The target here is a VapC family toxin from Myxococcia, the toxin half of a type II toxin-antitoxin system. VapC toxins are generally ribonucleases. The binder is a 68-residue helical miniprotein, improved by trying swaps one after another, each on the best design so far, which I'll call the parent.

Target sequence: MKLLLDTHTLIWAATDVGRLGAEARAAIEDGTNEVLVSVVSAWEIAIKQSLGKLDLARPAEHWLPEVLRRTGFEVAELSLSSALHVRGLAWHHKDPFDRLLIAQALEQGYTIVSRDPAFEAYGVPLLRA

Starting binder sequence: MSEAEKRALRVLRLIEEKERALPETLEGARRRQRYRVAYALVVNAVEASKSDEELERKLEENKYLWEN

The two are predicted to dock like this:
């Protein structure tokens, strides 16, 4: 499977995997799956840290690349078409970062890994975190 | 260095040894990701923990990643 982590799931996978549900944890730990981190999540992390809303051991520009290097999680780039796809999404979820993840996952065929049930309303493949 | 930090270093060495010992098989490839996640978690725990008790708790809660 190609697993696209939402931002909270990424942080938990890197900082406290015990907070993940057993199924999500097993999928992330299975080396036959591709675990993907969107540039959208990198953007969200940077913004939240700059606002004092996210406490990481290091600045995001050092923390996230090191996490990616150590885990082997891959970066999922955001295409112009995925970004524009957001216009057609119903308003079940208002968070612009999550709406971009949904659009990206629908276009690329990713399974989203998230604890937020709002993703189910979009018909995107969802693995509950 | 504290006793918790000494334990974390021993855990990092154990994870490295276990990853290096994995067979070149499909099962070995599946297990490799687990050890990579485990390594990242332990490094983050050392860097982020504010007390020895917090570091020990994180090591204990996640030890299944390197003990199995």
């Amino acid at each position: 499977m190609k697993l696209l982590l939402d931002t909270h799931t990424l942080i938990w996978a890197a900082t406290d995997v015990g907070r993940l549900g057993a199924e999500a944890r097993a999928a992330i730990e299975d080396g036959t799956n591709e675990v993907l981190v969107s540039v959208v999540s990198a953007w969200e992390i940077a913004i939240k840290q700059s606002l004092g809303k996210l406490d990481l051991a290091r600045p995001a520009e050092h923390w996230l690349p090191e996490v990616l290097r150590r885990t082997g999680f891959e970066v999922a780039e955001l295409s112009l078409s995925s970004a524009l796809h957001v216009r057609g999404l119903a308003w079940h979820h208002k968070d612009p970062f999550d709406r971009l993840l949904i659009a990206q996952a629908l276009e690329q065929g990713y399974t989203i890994v998230s604890r937020d049930p709002a993703f189910e309303a979009y018909g995107v493949p969802l693995l509950r975190a | 260095m504290s006793e918790a930090e000494k334990r974390a270093l021993r855990v990092l060495r154990l994870i490295e040894e276990k990853e290096r010992a994995l067979p070149e098989t499909l099962e070995g490839a599946r297990r490799r990701q687990r050890y990579r996640v485990a390594y990242a978690l332990v490094v983050n725990a050392v860097e982020a923990s504010k007390s020895d008790e917090e570091l020990e708790r994180k090591l204990e809660e996640n030890k299944y990643l390197w003990e199995n």

In the starting design, the binder's second helix did most of the work. Near its beginning, R30 formed a salt bridge with the target's D30, and Q33 and R34 sat beside the target's E29. Further along, V37 packed against the target's F73, Y39, A40 and V43 lay against R70, and L41 nestled among A14, T15, D16 and V17. N44 reached T15 and W63, and K50, in the loop that follows, paired with D55. The third helix added Y64 and L65 near the target's E29, while its E61 sat close to D16, which has the same charge. Everything that follows, poses and verdicts alike, was computed from models of the two proteins together; nothing was measured in a lab.

The first mutant was N62Y. N62, on the binder's third helix, only grazed the target's D16, V17 and G18. Predicted binding was greatly improved, and the mutant became the parent. Y62 packed against V17 and its side chain hydrogen-bonded to the backbone of T15, though N44 lost its hydrogen bond to W63. The likely gain was a large aromatic ring covering a greasy valine.

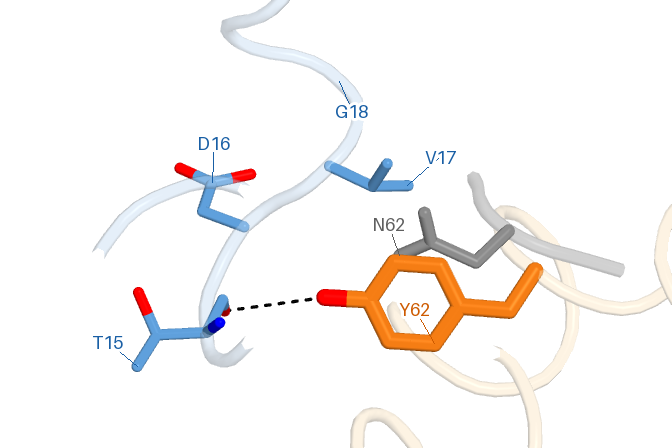
Close-up of N62Y, with the old side chain in gray, the new one in orange and the target's T15, D16, V17 and G18 in blue. Dashes in these pictures mark polar contacts in a single prediction; the text counts only contacts that most of the models share.

Next came E47Y, near the end of helix 2, where E47 made only slight contact with the target's A57 and R58. The mutant was inferior by the score, so the parent stayed. Y47 did pack on R58, and Y39 gained a hydrogen bond to R70, but V37 lost its packing on F73. Swapping glutamate for tyrosine also removed a negative charge near a positive arginine, which may have contributed.

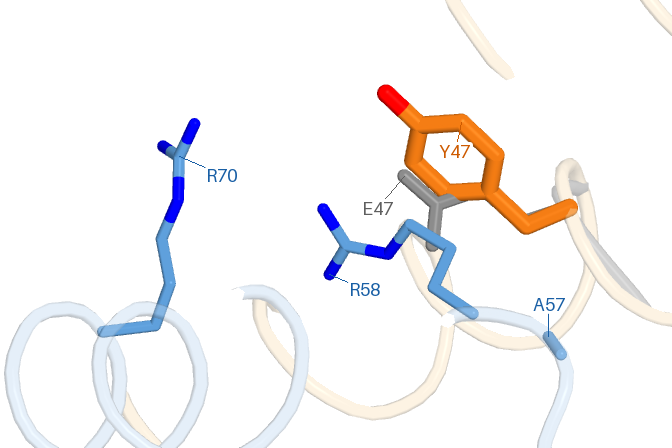
Close-up of E47Y with the target's A57, R58 and R70.

A29K/V37I changed two positions on helix 2. A29 lightly touched the target's G31, and V37 packed on F73. This mutant was more likely to bind, by the model, and became the new parent. K29 now packed on G31, while I37 kept F73 and added I28 and E29. Isoleucine is slightly larger than valine, which may explain its wider contact, but the pair was tested together and neither swap can claim the gain.

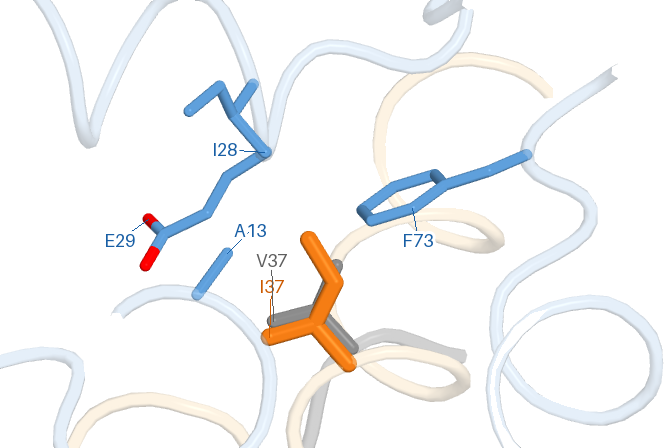
Close-up of V37I with the target's A13, I28, E29 and F73.

N44Y followed, at a helix 2 position where N44 packed on the target's T15. Predicted binding was essentially unchanged, and the parent was kept. Y44 touched more of the target, reaching A57 and W63 as well as T15, and hydrogen-bonded to the backbone of A57. V43, however, lost its packing on R70, which may have offset the new contacts.

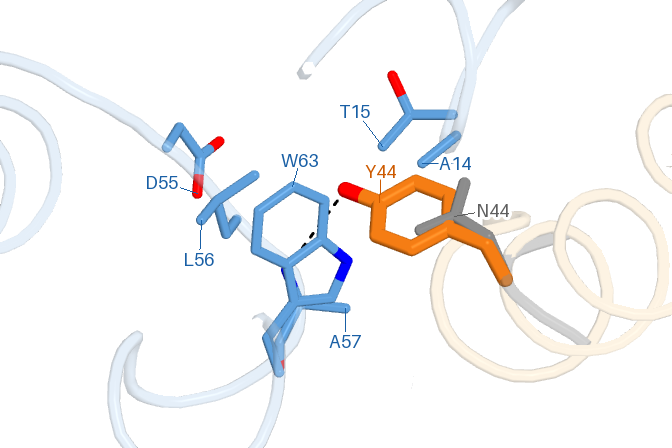
Close-up of N44Y with the target's A14, T15, D55, L56, A57 and W63.

R30T/I37K altered two helix 2 residues. R30 packed on the target's D30 and T32 and held a salt bridge with D30; I37 packed on I28, E29 and F73. The model predicted a large loss, and the parent stood. It could not place this mutant on the target with confidence, so there are no new contacts to read. Threonine cannot keep the salt bridge, and lysine puts a charge where a greasy side chain had been; either or both may have hurt.

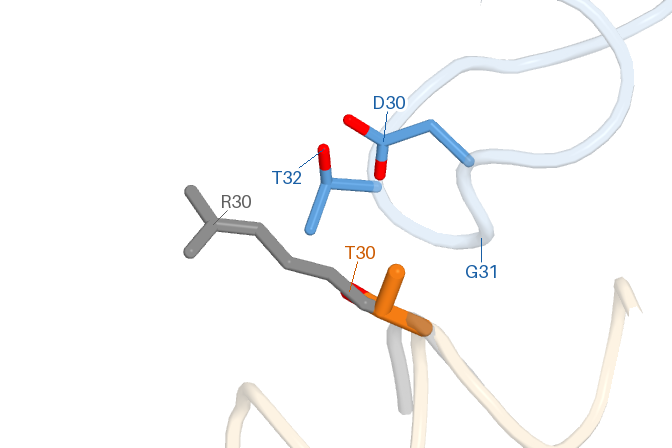
Close-up of R30T, laid onto the earlier design's pose, with the target's D30, G31 and T32.

The next mutant, R30Y/R34K/Y64Q, touched both helices. R30 had its salt bridge to the target's D30, R34 packed on E29, and Y64 on helix 3 hydrogen-bonded to E29. The trio was predicted to impair binding, leaving the parent in place. Y30 packed on E29 and D30 without a salt bridge, K34 still packed on E29, Q64 held nothing steadily, and L65 let go of E29. Losing a charge pair at position 30 is a plausible contributor, but the three swaps cannot be separated.

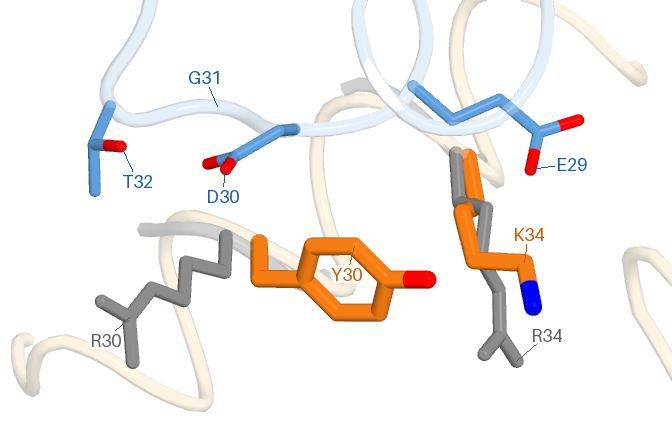
Close-up of R30Y and R34K with the target's E29, D30, G31 and T32.

L26I/Y62F came next. L26, early in helix 2, packed on the target's T32; Y62 packed on V17 and hydrogen-bonded to the backbone of T15. The score barely moved, and the parent remained. I26 only brushed T32, and F62 kept V17 but gave up the hydrogen bond. This suggests that the aromatic ring at position 62 matters more than its hydroxyl group, unless the two swaps masked each other.

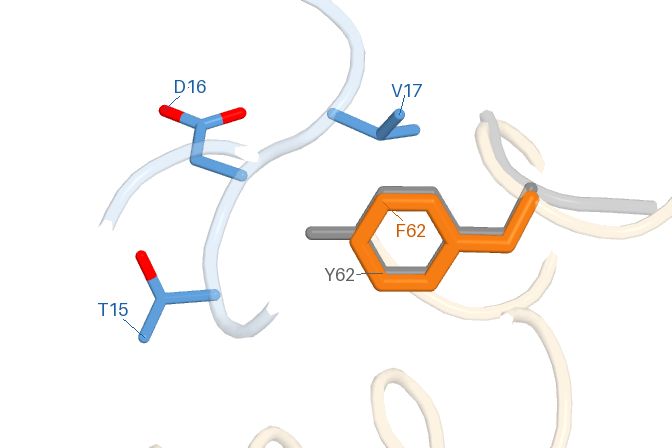
Close-up of Y62F with the target's T15, D16 and V17.

R36Q replaced a helix 2 arginine that packed on the target's T71. The mutant was far less likely to bind, by the model, and was not carried forward. Q36 still packed on T71, and Y64 even gained packing on E29, so the contacts don't explain the size of the drop.

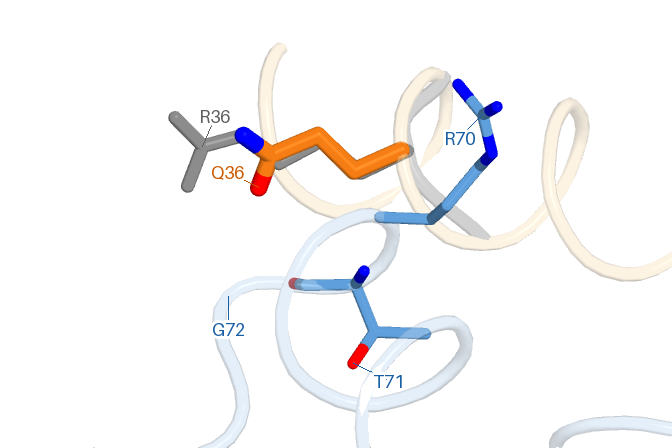
Close-up of R36Q with the target's R70, T71 and G72.

Q33M/Y62N paired a helix 2 swap with one on helix 3. Q33 packed on the target's E29, D30 and G31 and hydrogen-bonded to the backbone of T71; Y62 covered V17 and bonded to T15's backbone. Predicted binding was reduced, so the parent held. M33 packed on E29, G31 and F73 but lost the hydrogen bond, while N62 scarcely met V17. Losing the aromatic ring at 62 probably mattered, though the effect of M33 is hidden in the pair.

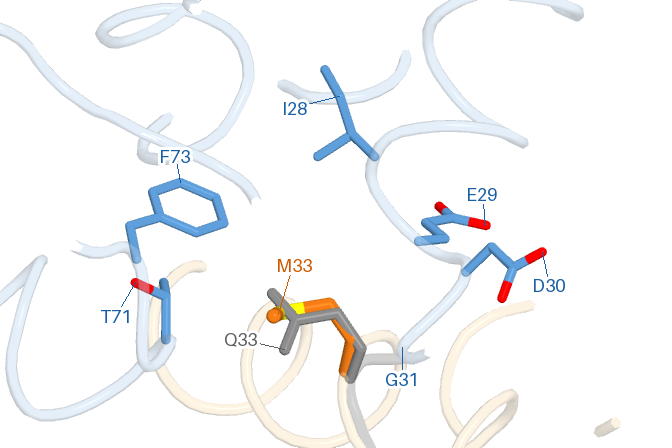
Close-up of Q33M with the target's I28, E29, D30, G31, T71 and F73.

R34T tested the arginine that packed on the target's E29. The result was a predicted loss, and the parent was unchanged. T34 hydrogen-bonded to E29's backbone through both its side chain and its own backbone, yet L65 lost its packing on E29. A likely reason is that threonine lacks the positive charge that suits a glutamate.

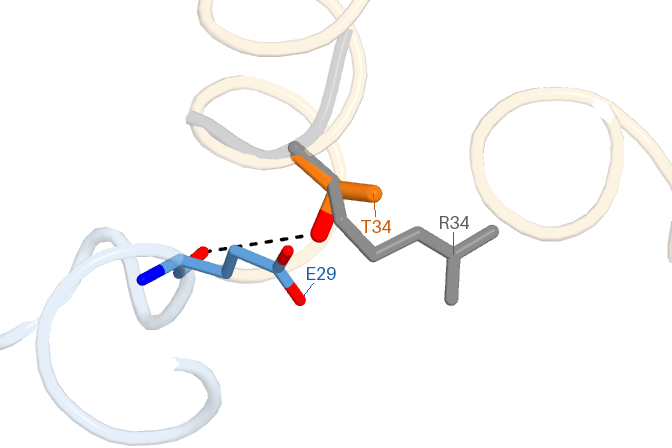
Close-up of R34T with the target's E29.

R34F put an aromatic residue at the same spot, again in place of the arginine beside E29. This mutant was inferior by a wide margin, by the score, and was dropped. F34 still packed on E29, but L65 again lost contact. Here too, a neutral side chain had replaced a positive one next to an acidic residue.

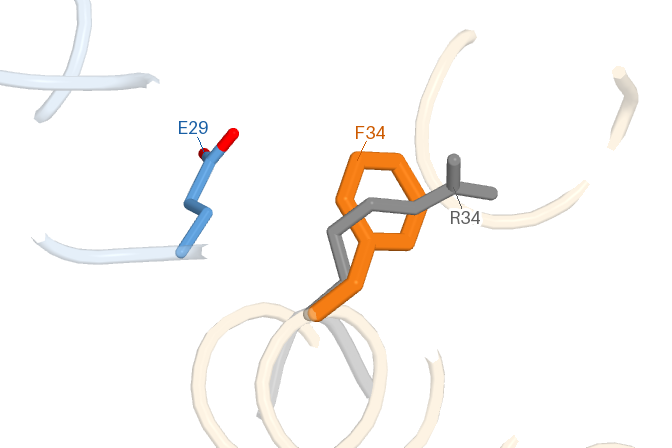
Close-up of R34F with the target's E29.

L41A/V43T trimmed the middle of helix 2. L41 packed on the target's A14, T15 and V17, and V43 on R70. The model forecast a large drop in binding, and the parent survived. A41 had no steady contact, while T43 stayed on R70; I37 and Y39 also lost packing. Alanine is probably too small to fill leucine's place, though the swaps were not tested apart.

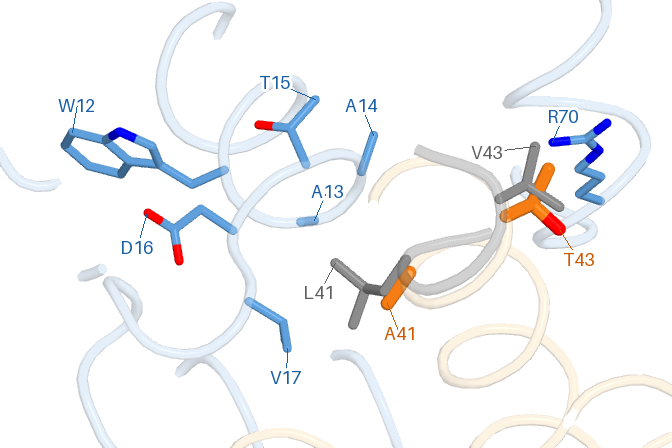
Close-up of L41A and V43T with the target's W12, A13, A14, T15, D16, V17 and R70.

Q33G removed a whole side chain from helix 2, one that packed on the target's E29, D30 and G31 and hydrogen-bonded to T71's backbone. The mutant was superior by the score and became the parent. G33 only lightly touched E29 and G31. The contacts offer no explanation: on paper, the binder lost more than it gained.

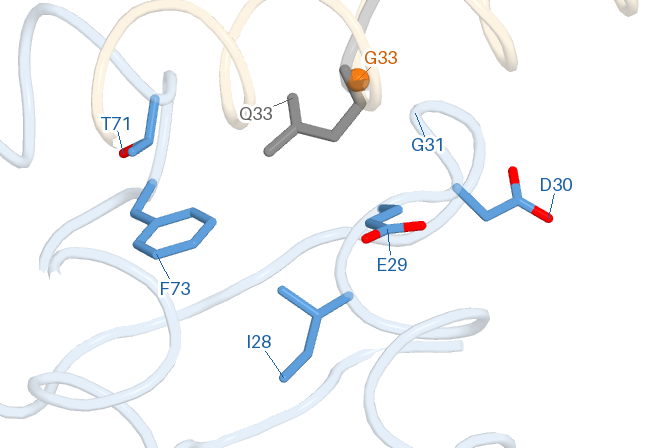
Close-up of Q33G with the target's I28, E29, D30, G31, T71 and F73.

R36K/N44Y/E47Y combined three helix 2 swaps. R36 packed on the target's T71, N44 on T15, and E47 now formed a salt bridge with R58. Predicted binding was sharply reduced, and the parent stayed. K36 kept T71, Y44 reached T15, L56, A57 and W63, and Y47 packed on R58. The binder's K58 also gained a salt bridge with D16, but Y62 lost its hydrogen bond to T15. So many contacts survived that they don't account for the fall.

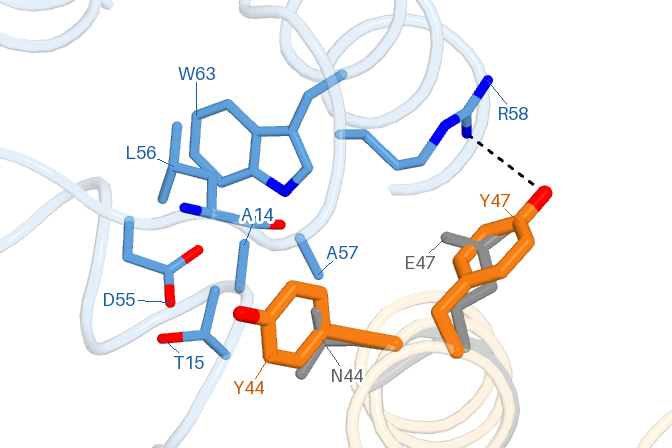
Close-up of N44Y and E47Y with the target's A14, T15, D55, L56, A57, R58 and W63.

Y62R returned to helix 3, where Y62 packed on the target's V17 and hydrogen-bonded to T15's backbone. By the model, this mutant was less likely to bind than the parent, which was retained. R62 kept the bond to T15 and gained a salt bridge with D16, but no longer packed on V17. That loss of aromatic cover may have outweighed the new charge pair.

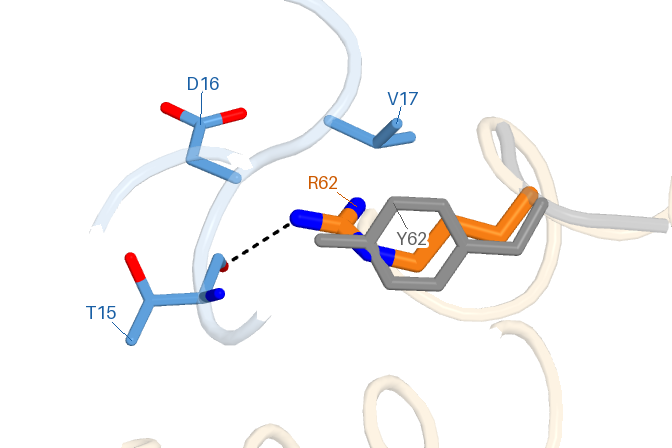
Close-up of Y62R with the target's T15, D16 and V17.

N44Y/E47Y/Y62R then brought three earlier swaps together. In the parent, N44 packed on the target's T15, E47 paired with R58, and Y62 covered V17. The combination was predicted to improve binding and became the new parent. The whole pose shifted. Y47 now packed on R58, H62, W63 and E66, Y44 on T15 and L56, and R62 hardly touched T15. The binder's first helix joined in, with E5 and E16 forming salt bridges to R58 and R70 and L12 packing on R70. L26, R36 and I37 each gave up a contact. The broader interface may explain the gain, which belongs to the set rather than to any one swap.

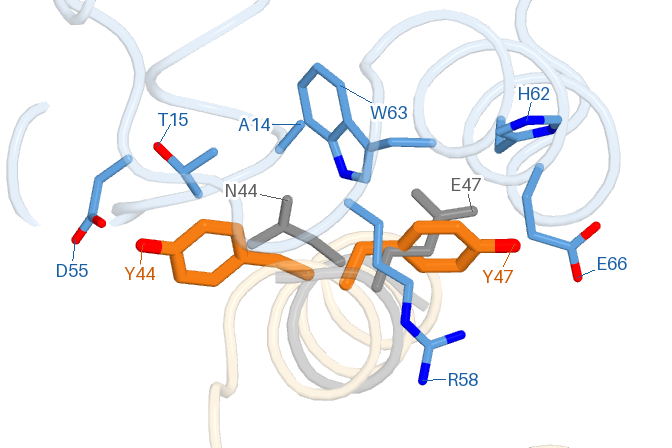
Close-up of N44Y and E47Y, with the old binder laid onto the new pose, and the target's A14, T15, D55, R58, H62, W63 and E66.

V46D sat beside those tyrosines on helix 2, where V46 made only faint contact with the target's R58. The swap brought a large predicted loss, and the parent stood. D46 had no steady contact, and all three helix 1 residues, E5, L12 and E16, lost their hold on R58 and R70. Losing that side of the interface fits the drop, but the contacts don't show why one aspartate would cause it.

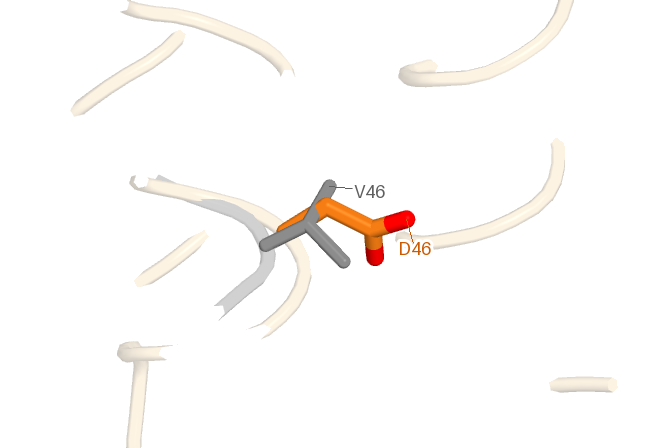
Close-up of V46D, with the old binder laid onto the new pose and no target residue close enough to be drawn.

The best design overall was therefore the N44Y/E47Y/Y62R mutant, which also carries A29K, V37I and Q33G. It is predicted to bind far better than the starting design.

Final binder sequence: MSEAEKRALRVLRLIEEKERALPETLEGKRRRGRYRIAYALVVYAVYASKSDEELERKLEERKYLWEN

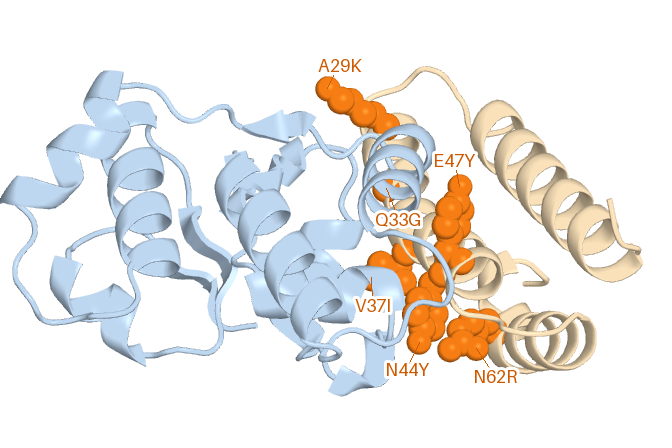
The whole final complex, with the target in pale blue, the binder in pale orange and the side chains that differ from the start as orange spheres.

What does this target seem to want? The predictions favor a binder whose second helix carries the interface. Near the acidic E29 and D30, they favor arginine at positions 30 and 34: every replacement scored worse, though those at 30 always came with other swaps. Arginine also looks best at 36, where glutamine alone fell sharply and lysine fell in company. Position 33 did better with glycine than with glutamine, for reasons the contacts don't reveal.

In the middle of the helix, greasy side chains appear to suit the target: isoleucine at 37, against I28 and its neighbors, and leucine at 41, against T15 and V17. Lysine at 37 and alanine at 41 both appeared in mutants that scored far worse, though never alone.

Positions 44, 47 and 62 are best judged together. In the original pose, an aromatic residue at 62 covering V17 was favored, and tyrosine at 47 or arginine at 62 hurt when tried alone. With tyrosines at 44 and 47 and arginine at 62, the binder settled differently and helix 1 could reach R58 and R70. In that pose, the predictions advise against aspartate at 46. The broader lesson is to recheck a rejected swap when its surroundings change, and not to assume that more contacts mean a better predicted binder.